Engineer: The target is a ferredoxin from Bacteroidota, and the binder is a nanobody.

Target sequence: MIHITVEDRTGSVETIEIPEDINLSLMEVLKASEYNILATCGGMALCATCHVEVLSGMERLHEASDDELNMLDTLPDADENSRLACQIRLNEQLDGLHIKIKGSLD

Starting nanobody: EVQLVESGGGLVQPGGSLTLSCAASGFTVIDNPVAWYRQAPGKKRELVAGIYIGGGTSYMDSVKGRFTISRDNAKNSVYLQMNSLRAEDTAVYYCATVETRSKIYTFVWGQGTLVTVSS

Predicted structure:
Amino acid sequence: MIHITVEDRTGSVETIEIPEDINLSLMEVLKASEYNILATCGGMALCATCHVEVLSGMERLHEASDDELNMLDTLPDADENSRLACQIRLNEQLDGLHIKIKGSLD
Amino acid sequence: EVQLVESGGGLVQPGGSLTLSCAASGFTVIDNPVAWYRQAPGKKRELVAGIYIGGGTSYMDSVKGRFTISRDNAKNSVYLQMNSLRAEDTAVYYCATVETRSKIYTFVWGQGTLVTVSS
Repeated sequence: MIHITVEDRTGSVETIEIPEDINLSLMEVLKASEYNILATCGGMALCATCHVEVLSGMERLHEASDDELNMLDTLPDADENSRLACQIRLNEQLDGLHIKIKGSLD
Repeated sequence: EVQLVESGGGLVQPGGSLTLSCAASGFTVIDNPVAWYRQAPGKKRELVAGIYIGGGTSYMDSVKGRFTISRDNAKNSVYLQMNSLRAEDTAVYYCATVETRSKIYTFVWGQGTLVTVSS
């Protein structure tokens, strides 16, 4: 099981449990878990609606692509811990990842 | 009720091809992830190929370039085109989706279809 801790926009903290060999991105997990994420990019690194802050576990993620970094650079609230959830594919190395939802709702 | 039914398995010679089908009911393949898994006798189940909700695909390394996953939203079905089959591809193939309750994800499996690659 992969355990991902999620802090939502209200400050509520919960853990999501996911099987290790699952074919999902973090964006898909957050959306299906009823976190309020628009995720309009459809898996492309071209929108800000799946913006998350990685509170711990950044070292377990693959490095962001140039397209992801370019999108993050357009966001005034992005920092060095920012990622786009649609670009994060789940695997067993992500067990213990702790994130905060940042993406715009409008 | 969520159901998945696999078909298209059979006996094939090395180098041959098969197309597996996964017919879904109780959910839509456009709005839910679907993936193919396989399990050979005495081995752990492994993810073979998947299609994300957004239409992106992923493959295990040993099948890249040989297998292609696709979906037909009108028929509510997912397919696995398997080419250049090898003896190591012999397994029961399952399609699967996921459901979640209280932030806990679980698989929903089909019954499986047997693929045997033998001369």

Where is the site?

Analyst: It spans the target's Glu14 to Ile18 strand, the following loop and the helix around Met27 to Ala32, plus nearby loop residues. All structures and binding effects here are predictions, not measurements. Numbering runs sequentially along each chain, without an antibody scheme.

Engineer: Every edit is to the nanobody, and each mutant is compared with the best so far, the working design. The start has no reliable pose. How does Tyr105 to Phe, in CDR3, fare against it?

Analyst: Far better in the prediction, so it becomes the working design. Phe105 nestles against target Ile16, Ile18, Leu24, Val29 and Ala32, and its backbone hydrogen-bonds to that of target Glu17. This greasy patch probably disfavors burying tyrosine's hydroxyl.

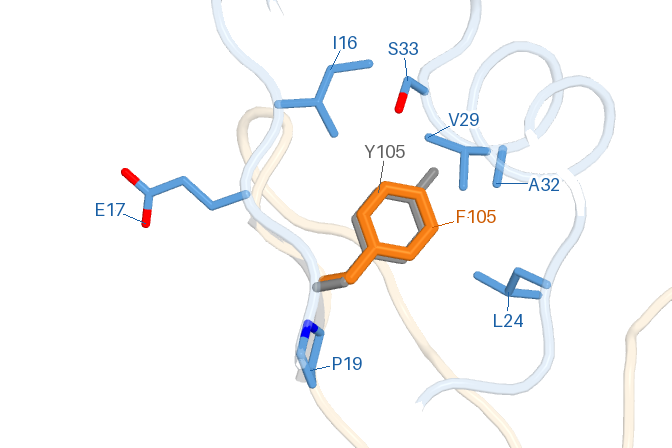
Tyr105 to Phe, old side chain gray and new orange, with target residues including Ile16, Val29 and Ala32 in blue. Each close-up shows one of several predicted models, with close polar atoms joined by dashes; the description keeps to bonds found in a majority of the models.

Engineer: Good or bad for binding: Pro33, Ala35 and Ser58 all to Gly? In CDR1, Pro33 rests on target Leu24 and Ala35 grazes target Asn23, to which CDR2's Ser58 hydrogen-bonds.

Analyst: Bad, as modelled. That packing and hydrogen bond disappear, though new backbone bonds form to target Asn23 and Arg89. Glycines may loosen the loops, but no single edit can be blamed.

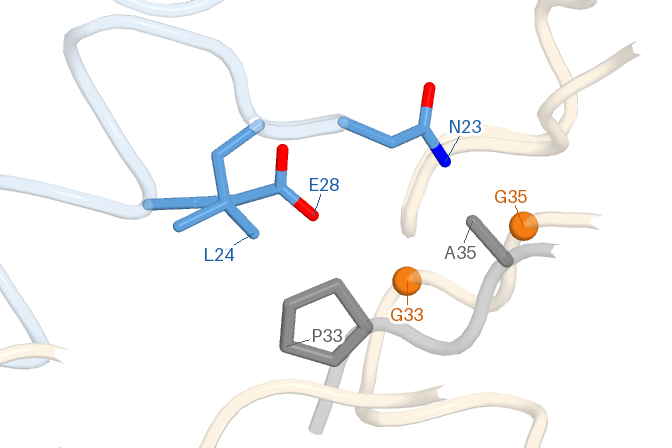
Pro33 to Gly and Ala35 to Gly, with target Asn23, Leu24 and Glu28.

Engineer: Tell me what Ile51 to Val, Tyr52 to Leu and Phe105 to Pro do to affinity. In CDR2, Ile51 skims target Asn23, while Tyr52 hydrogen-bonds to target Asn23 and Arg89. Phe105 occupies the greasy patch.

Analyst: They lower predicted affinity sharply, leaving no reliable pose. Proline lacks both an aromatic ring and a backbone NH, which could undo the anchoring at 105, though the other edits may contribute.

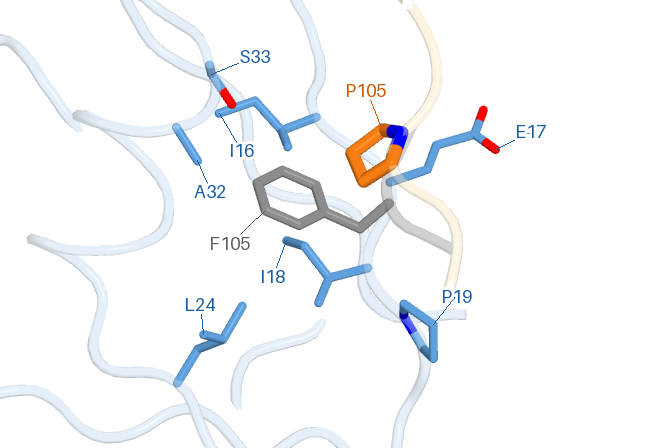
Phe105 to Pro, laid onto the working design's pose, with target Ile16, Glu17 and Ile18.

Engineer: Which way does Thr100 to Tyr shift affinity? This CDR3 threonine only brushes target Ala32 and Ser33.

Analyst: Neither way; predicted affinity holds, and Thr100 stays. Tyrosine packs against both residues, but the binder's Lys103 loses contacts with target Ile16, Ser33 and Tyr35, perhaps cancelling the gain.

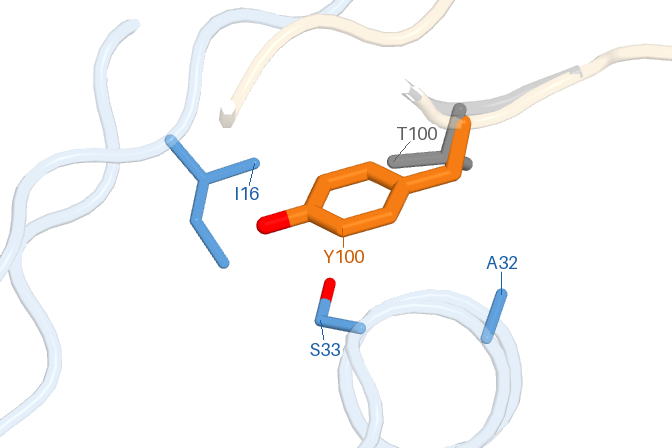
Thr100 to Tyr, with target Ile16, Ala32 and Ser33.

Engineer: Is Ile104 to Met favorable or unfavorable? This CDR3 isoleucine lies against target Glu17.

Analyst: Neither; it is predicted to be neutral and is not kept. Methionine lies against the same glutamate, suggesting that either side chain serves.

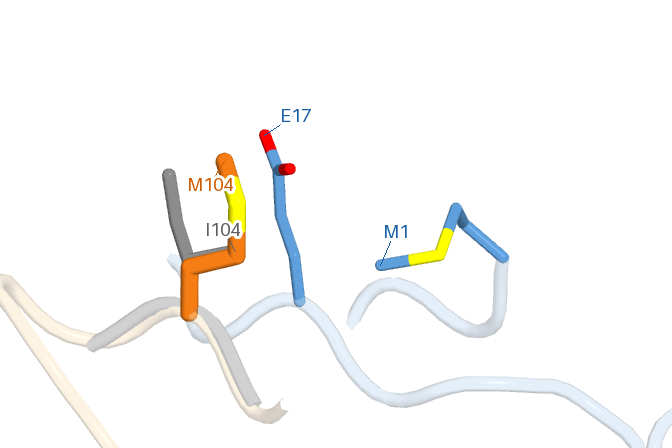
Ile104 to Met, with target Met1 and Glu17.

Engineer: Does combining Ile53 to Leu, Ser58 to Asp and Thr100 to Tyr enhance affinity? CDR2's Ile53 meets target Glu28 through packing and a backbone hydrogen bond, Ser58 bonds to target Asn23, and Thr100 skims target Ala32 and Ser33.

Analyst: Yes, computed affinity is enhanced, and all three enter the working design. Leu53 keeps isoleucine's contacts, Asp58 forms a salt bridge with target Arg89, and Tyr100 hydrogen-bonds to target Glu34, which also pairs with binder Lys103. This mutant alone cannot assign the credit.

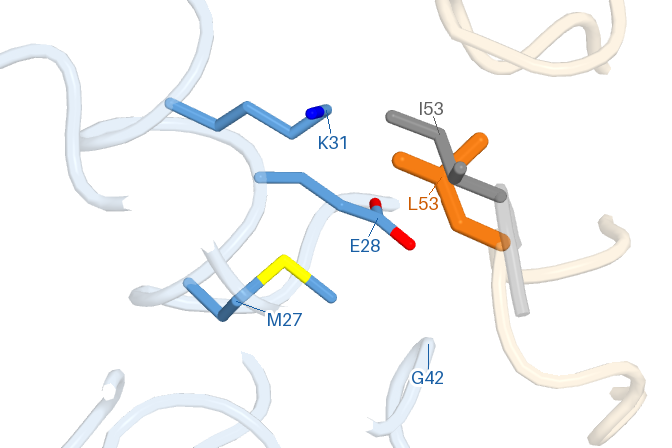
Ile53 to Leu, with target Met27, Glu28, Lys31 and Gly42.

Engineer: How does reverting only Leu53 to Ile fare, where leucine sits against target Glu28?

Analyst: Worse, by prediction. Isoleucine keeps that contact, but binder Gly54 loses its backbone bond to target Gly42, and binder Pro33 and Tyr52 lose some packing. Branching next to the backbone may shift the loop.

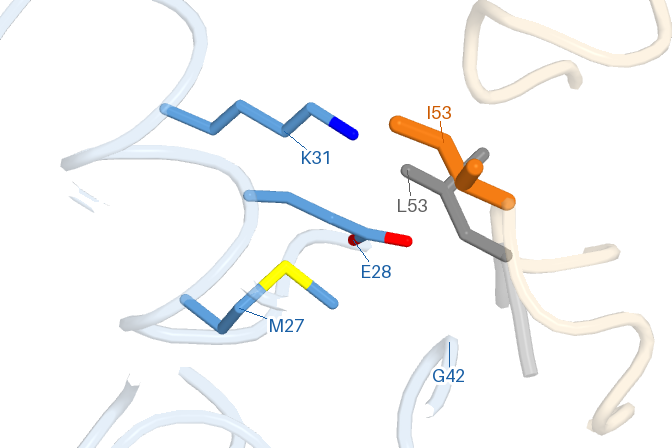
Leu53 to Ile, with target Met27, Glu28, Lys31 and Gly42.

Engineer: Good or bad for binding: Tyr100 to Val? Tyrosine leans on target Ser33 and Glu34, hydrogen-bonding to the latter.

Analyst: Neither, as modelled, so Tyr100 stays. Valine hardly reaches target Ala32 and Ser33, while binder Lys103 moves its salt bridge from target Glu34 to Glu14, which may compensate.

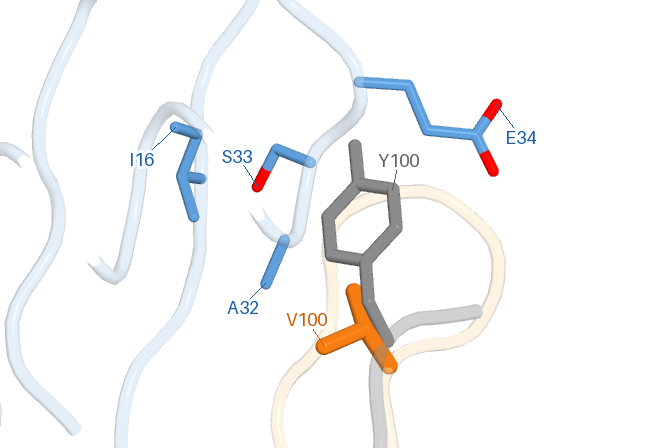
Tyr100 to Val, with target Ala32, Ser33 and Glu34.

Engineer: Tell me what Phe105 to Leu does to affinity. The ring now contacts target Ile18, Val29 and Ala32.

Analyst: It lowers expected affinity greatly. Leucine reaches the same residues and keeps the backbone bond to target Glu17, but probably fills the patch less fully than a broad, flat ring.

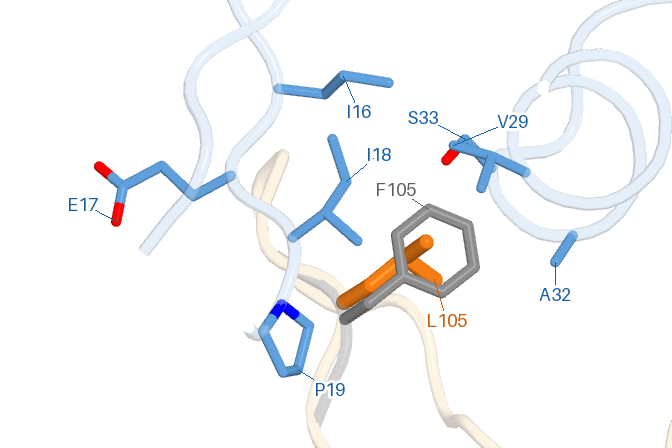
Phe105 to Leu, with target Ile18, Val29 and Ala32.

Engineer: Which way do Thr57 to Ile, Tyr100 to Pro and Phe107 to Leu shift affinity? CDR2's Thr57 grazes target Arg89, Tyr100 bonds to target Glu34, and CDR3's Phe107 covers target Pro19, Asp21 and Ile22.

Analyst: Downward; affinity is predicted to drop. Ile57 makes no lasting contact, Pro100 only skims target Ala32, and Leu107 loses target Asp21. Reduced packing or a proline-constrained loop could be responsible.

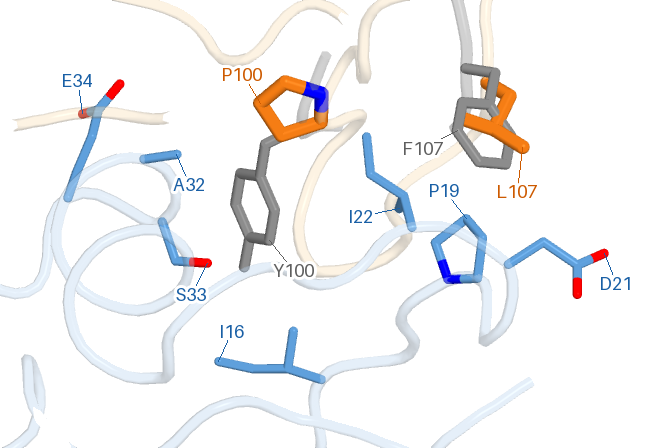
Phe107 to Leu and Tyr100 to Pro, with target Pro19, Asp21, Ile22 and Glu34.

Engineer: Is Thr106 to Val favorable or unfavorable? This CDR3 residue just brushes target Pro19.

Analyst: It looks neutral in the prediction and is not adopted. Valine has no persistent target contact, so this side chain probably contributes little.

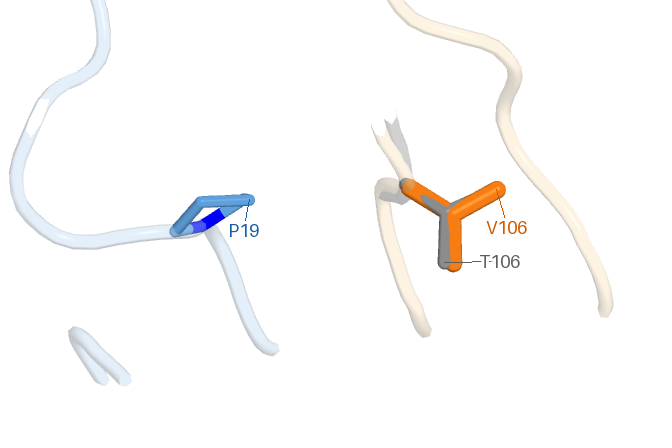
Thr106 to Val, with target Pro19.

Engineer: Does a mutant with Leu53 to Ile, Tyr100 to Thr and Ile104 to Pro show enhanced affinity? Those residues touch target Glu28, Glu34 and Glu17, respectively.

Analyst: No, predicted affinity is greatly diminished, with no dependable pose. Proline may distort the backbone between binder Lys103 and Phe105, the stretch that pairs with the target strand. Its effect is not isolated, and Ile53 already carries a cost.

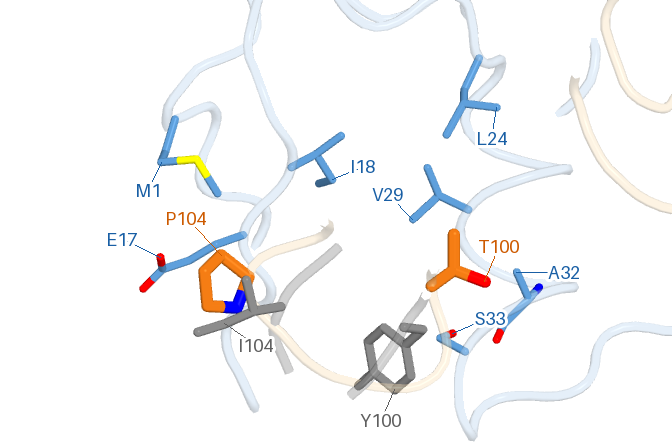
Tyr100 to Thr and Ile104 to Pro, laid onto the working design's pose, with target Glu17, Ala32 and Ser33.

Engineer: How do Gly54 to Gln, Tyr100 to Gln and Phe107 to Ile fare together? CDR2's Gly54 shares a backbone hydrogen bond with target Gly42, Tyr100 meets target Glu34, and Phe107 covers target Pro19, Asp21 and Ile22.

Analyst: They are predicted to fare worse. Gln54 packs against target Met27, Gly42 and Gly43 without that bond, Gln100 makes only glancing contact, and Ile107 retains just target Pro19. Any of these changes might matter.

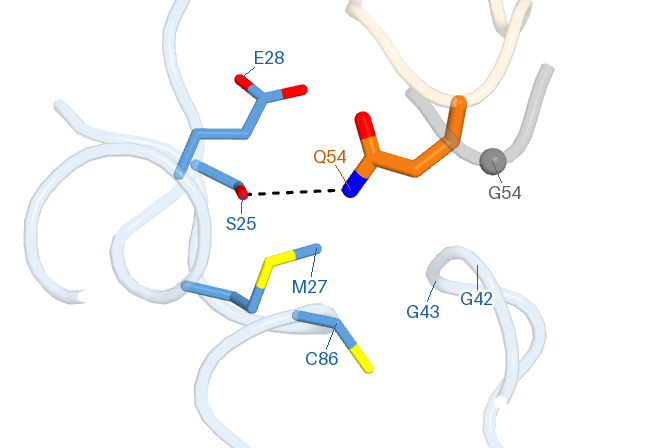
Gly54 to Gln, with target Met27, Gly42 and Gly43.

Engineer: Good or bad for binding: Tyr100 to His, replacing the ring against target Ser33 and Glu34?

Analyst: Bad, as computed. Histidine instead touches target Ala32 and hydrogen-bonds to its backbone. The target Glu34 contacts vanish, but valine loses those without penalty, so the contacts do not explain this result.

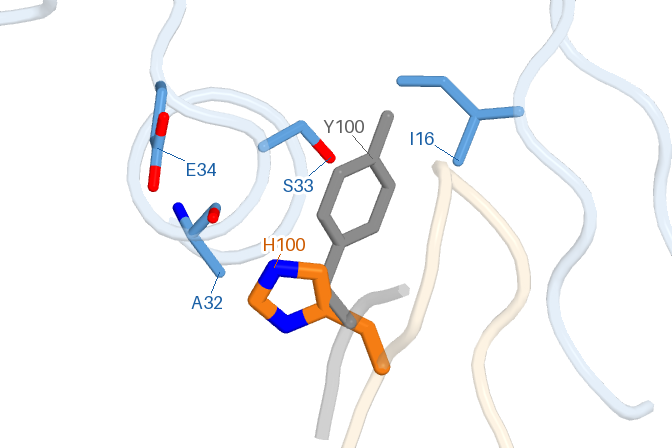
Tyr100 to His, with target Ala32, Ser33 and Glu34.

Engineer: Tell me what Asp58 to Ser does to affinity. The aspartate forms a salt bridge with target Arg89.

Analyst: It raises predicted affinity, and Ser58 rejoins the working design. Serine merely grazes target Asn23, while binder Tyr52 shifts a hydrogen bond from that residue to target Ile22's backbone. Perhaps the salt bridge does not repay the cost of stripping water from its charges.

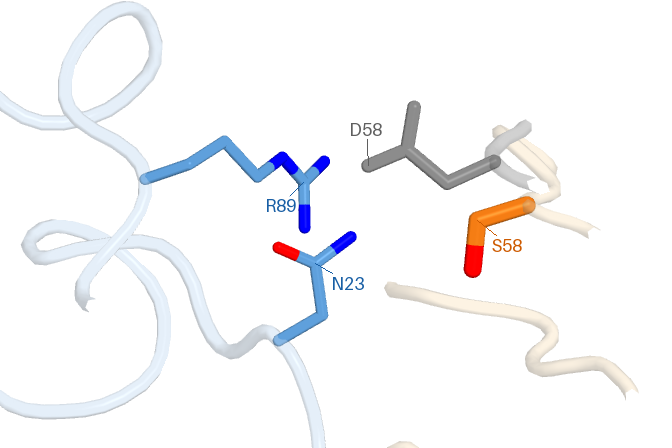
Asp58 to Ser, with target Asn23 and Arg89.

Engineer: Which way does Phe105 to Met shift affinity? Here the ring touches target Ile16, Ile18, Val29 and Ala32.

Analyst: Downward, in the prediction. Methionine keeps the backbone bond but loses target Ile16 and Ala32. A slim, flexible chain seems to cover the patch less well.

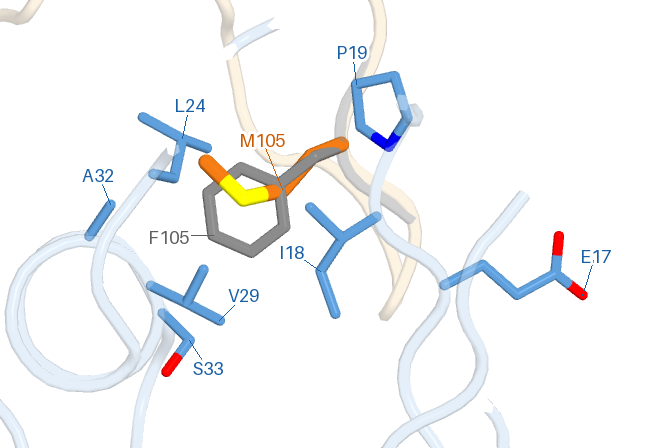
Phe105 to Met, with target Ile18, Val29 and Ala32.

Engineer: Is Tyr52 to Thr favorable or unfavorable? Besides bonding to target Ile22, tyrosine lies against target Asn23, Glu28 and Arg89.

Analyst: Strongly unfavorable, as modelled. Threonine scarcely reaches target Glu28 and Arg89, and is probably too short to supply either the packing or the hydrogen bond.

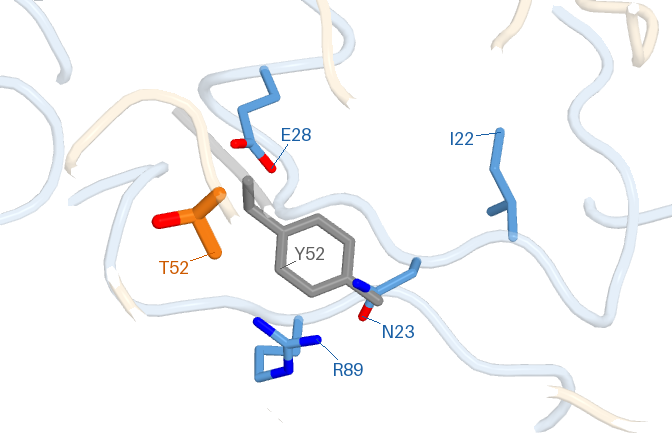
Tyr52 to Thr, with target Ile22, Asn23, Glu28 and Arg89.

Engineer: Does Leu53 to Phe enhance affinity? Leucine now rests on target Met27, Glu28 and Lys31.

Analyst: No, predicted affinity is comparable, so Leu53 stays. Phenylalanine keeps those contacts and adds target Gly42, suggesting room for a ring but little reward.

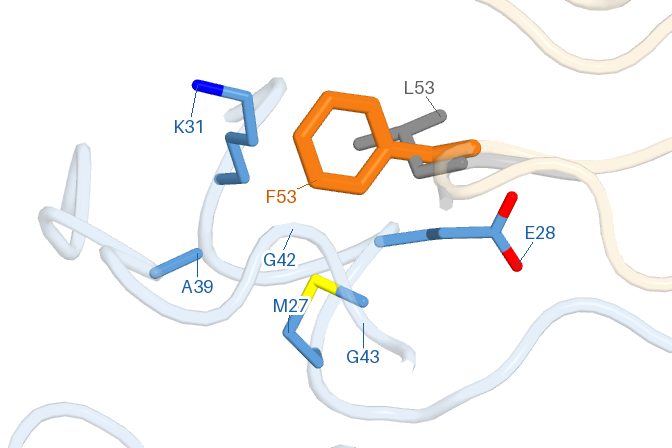
Leu53 to Phe, with target Met27, Glu28, Lys31 and Gly42.

Engineer: How does Tyr52 to Asp fare, where tyrosine contacts target Ile22, Asn23, Glu28 and Arg89?

Analyst: Far worse, by prediction. Aspartate gives up the ring's contacts and puts a negative charge near target Glu28. Repulsion may contribute, though uncharged threonine suggests that losing tyrosine is costly in itself.

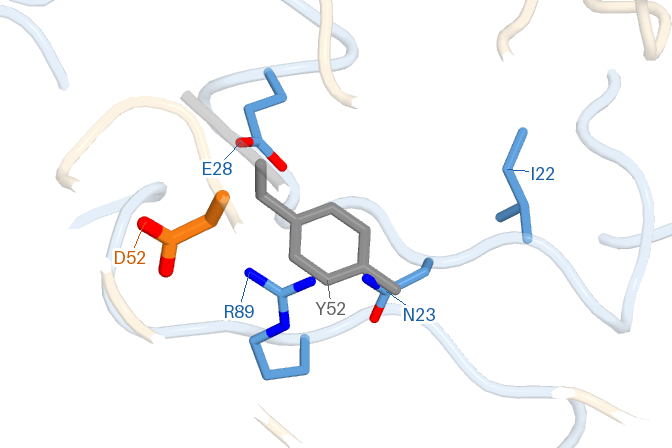
Tyr52 to Asp, with target Ile22, Asn23, Glu28 and Arg89.

Engineer: Which design ranks best overall?

Analyst: The one carrying Ile53 to Leu, Thr100 to Tyr and Tyr105 to Phe. It is predicted to bind far better than the start, with moderate confidence in its interface.

Its sequence: EVQLVESGGGLVQPGGSLTLSCAASGFTVIDNPVAWYRQAPGKKRELVAGIYLGGGTSYMDSVKGRFTISRDNAKNSVYLQMNSLRAEDTAVYYCATVEYRSKIFTFVWGQGTLVTVSS

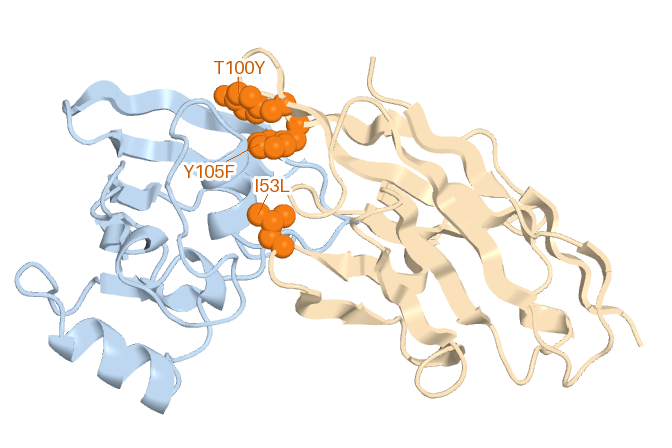
The final complex, target pale blue and binder pale orange, with the binder's changed side chains, Leu53, Tyr100 and Phe105, as orange spheres.

Engineer: What does this target want from a binder?

Analyst: The predictions favor two aromatic anchors. Phe105 covers the hydrophobic patch between the target's strand and helix, where tyrosine, leucine and methionine all do worse. Tyr52 spans target Asn23, Glu28 and Arg89 and bonds to target Ile22, a reach that short or acidic replacements do not match.

Around them, the predictions favor leucine or phenylalanine over isoleucine at binder position 53, and serine over aspartate at 58. The modelled interface also uses backbone bonds from binder Lys103 and Phe105 to target Glu17, and from binder Gly54 to target Gly42. Binder position 100 accepts tyrosine, threonine or valine in the settings tried, though histidine does worse; 104 tolerates methionine, and 106 valine.

On weaker evidence, from combined edits only, the predictions favor keeping the binder's Pro33, Gly54 and Phe107, and avoiding extra glycines in CDR1 and CDR2 or prolines in CDR3.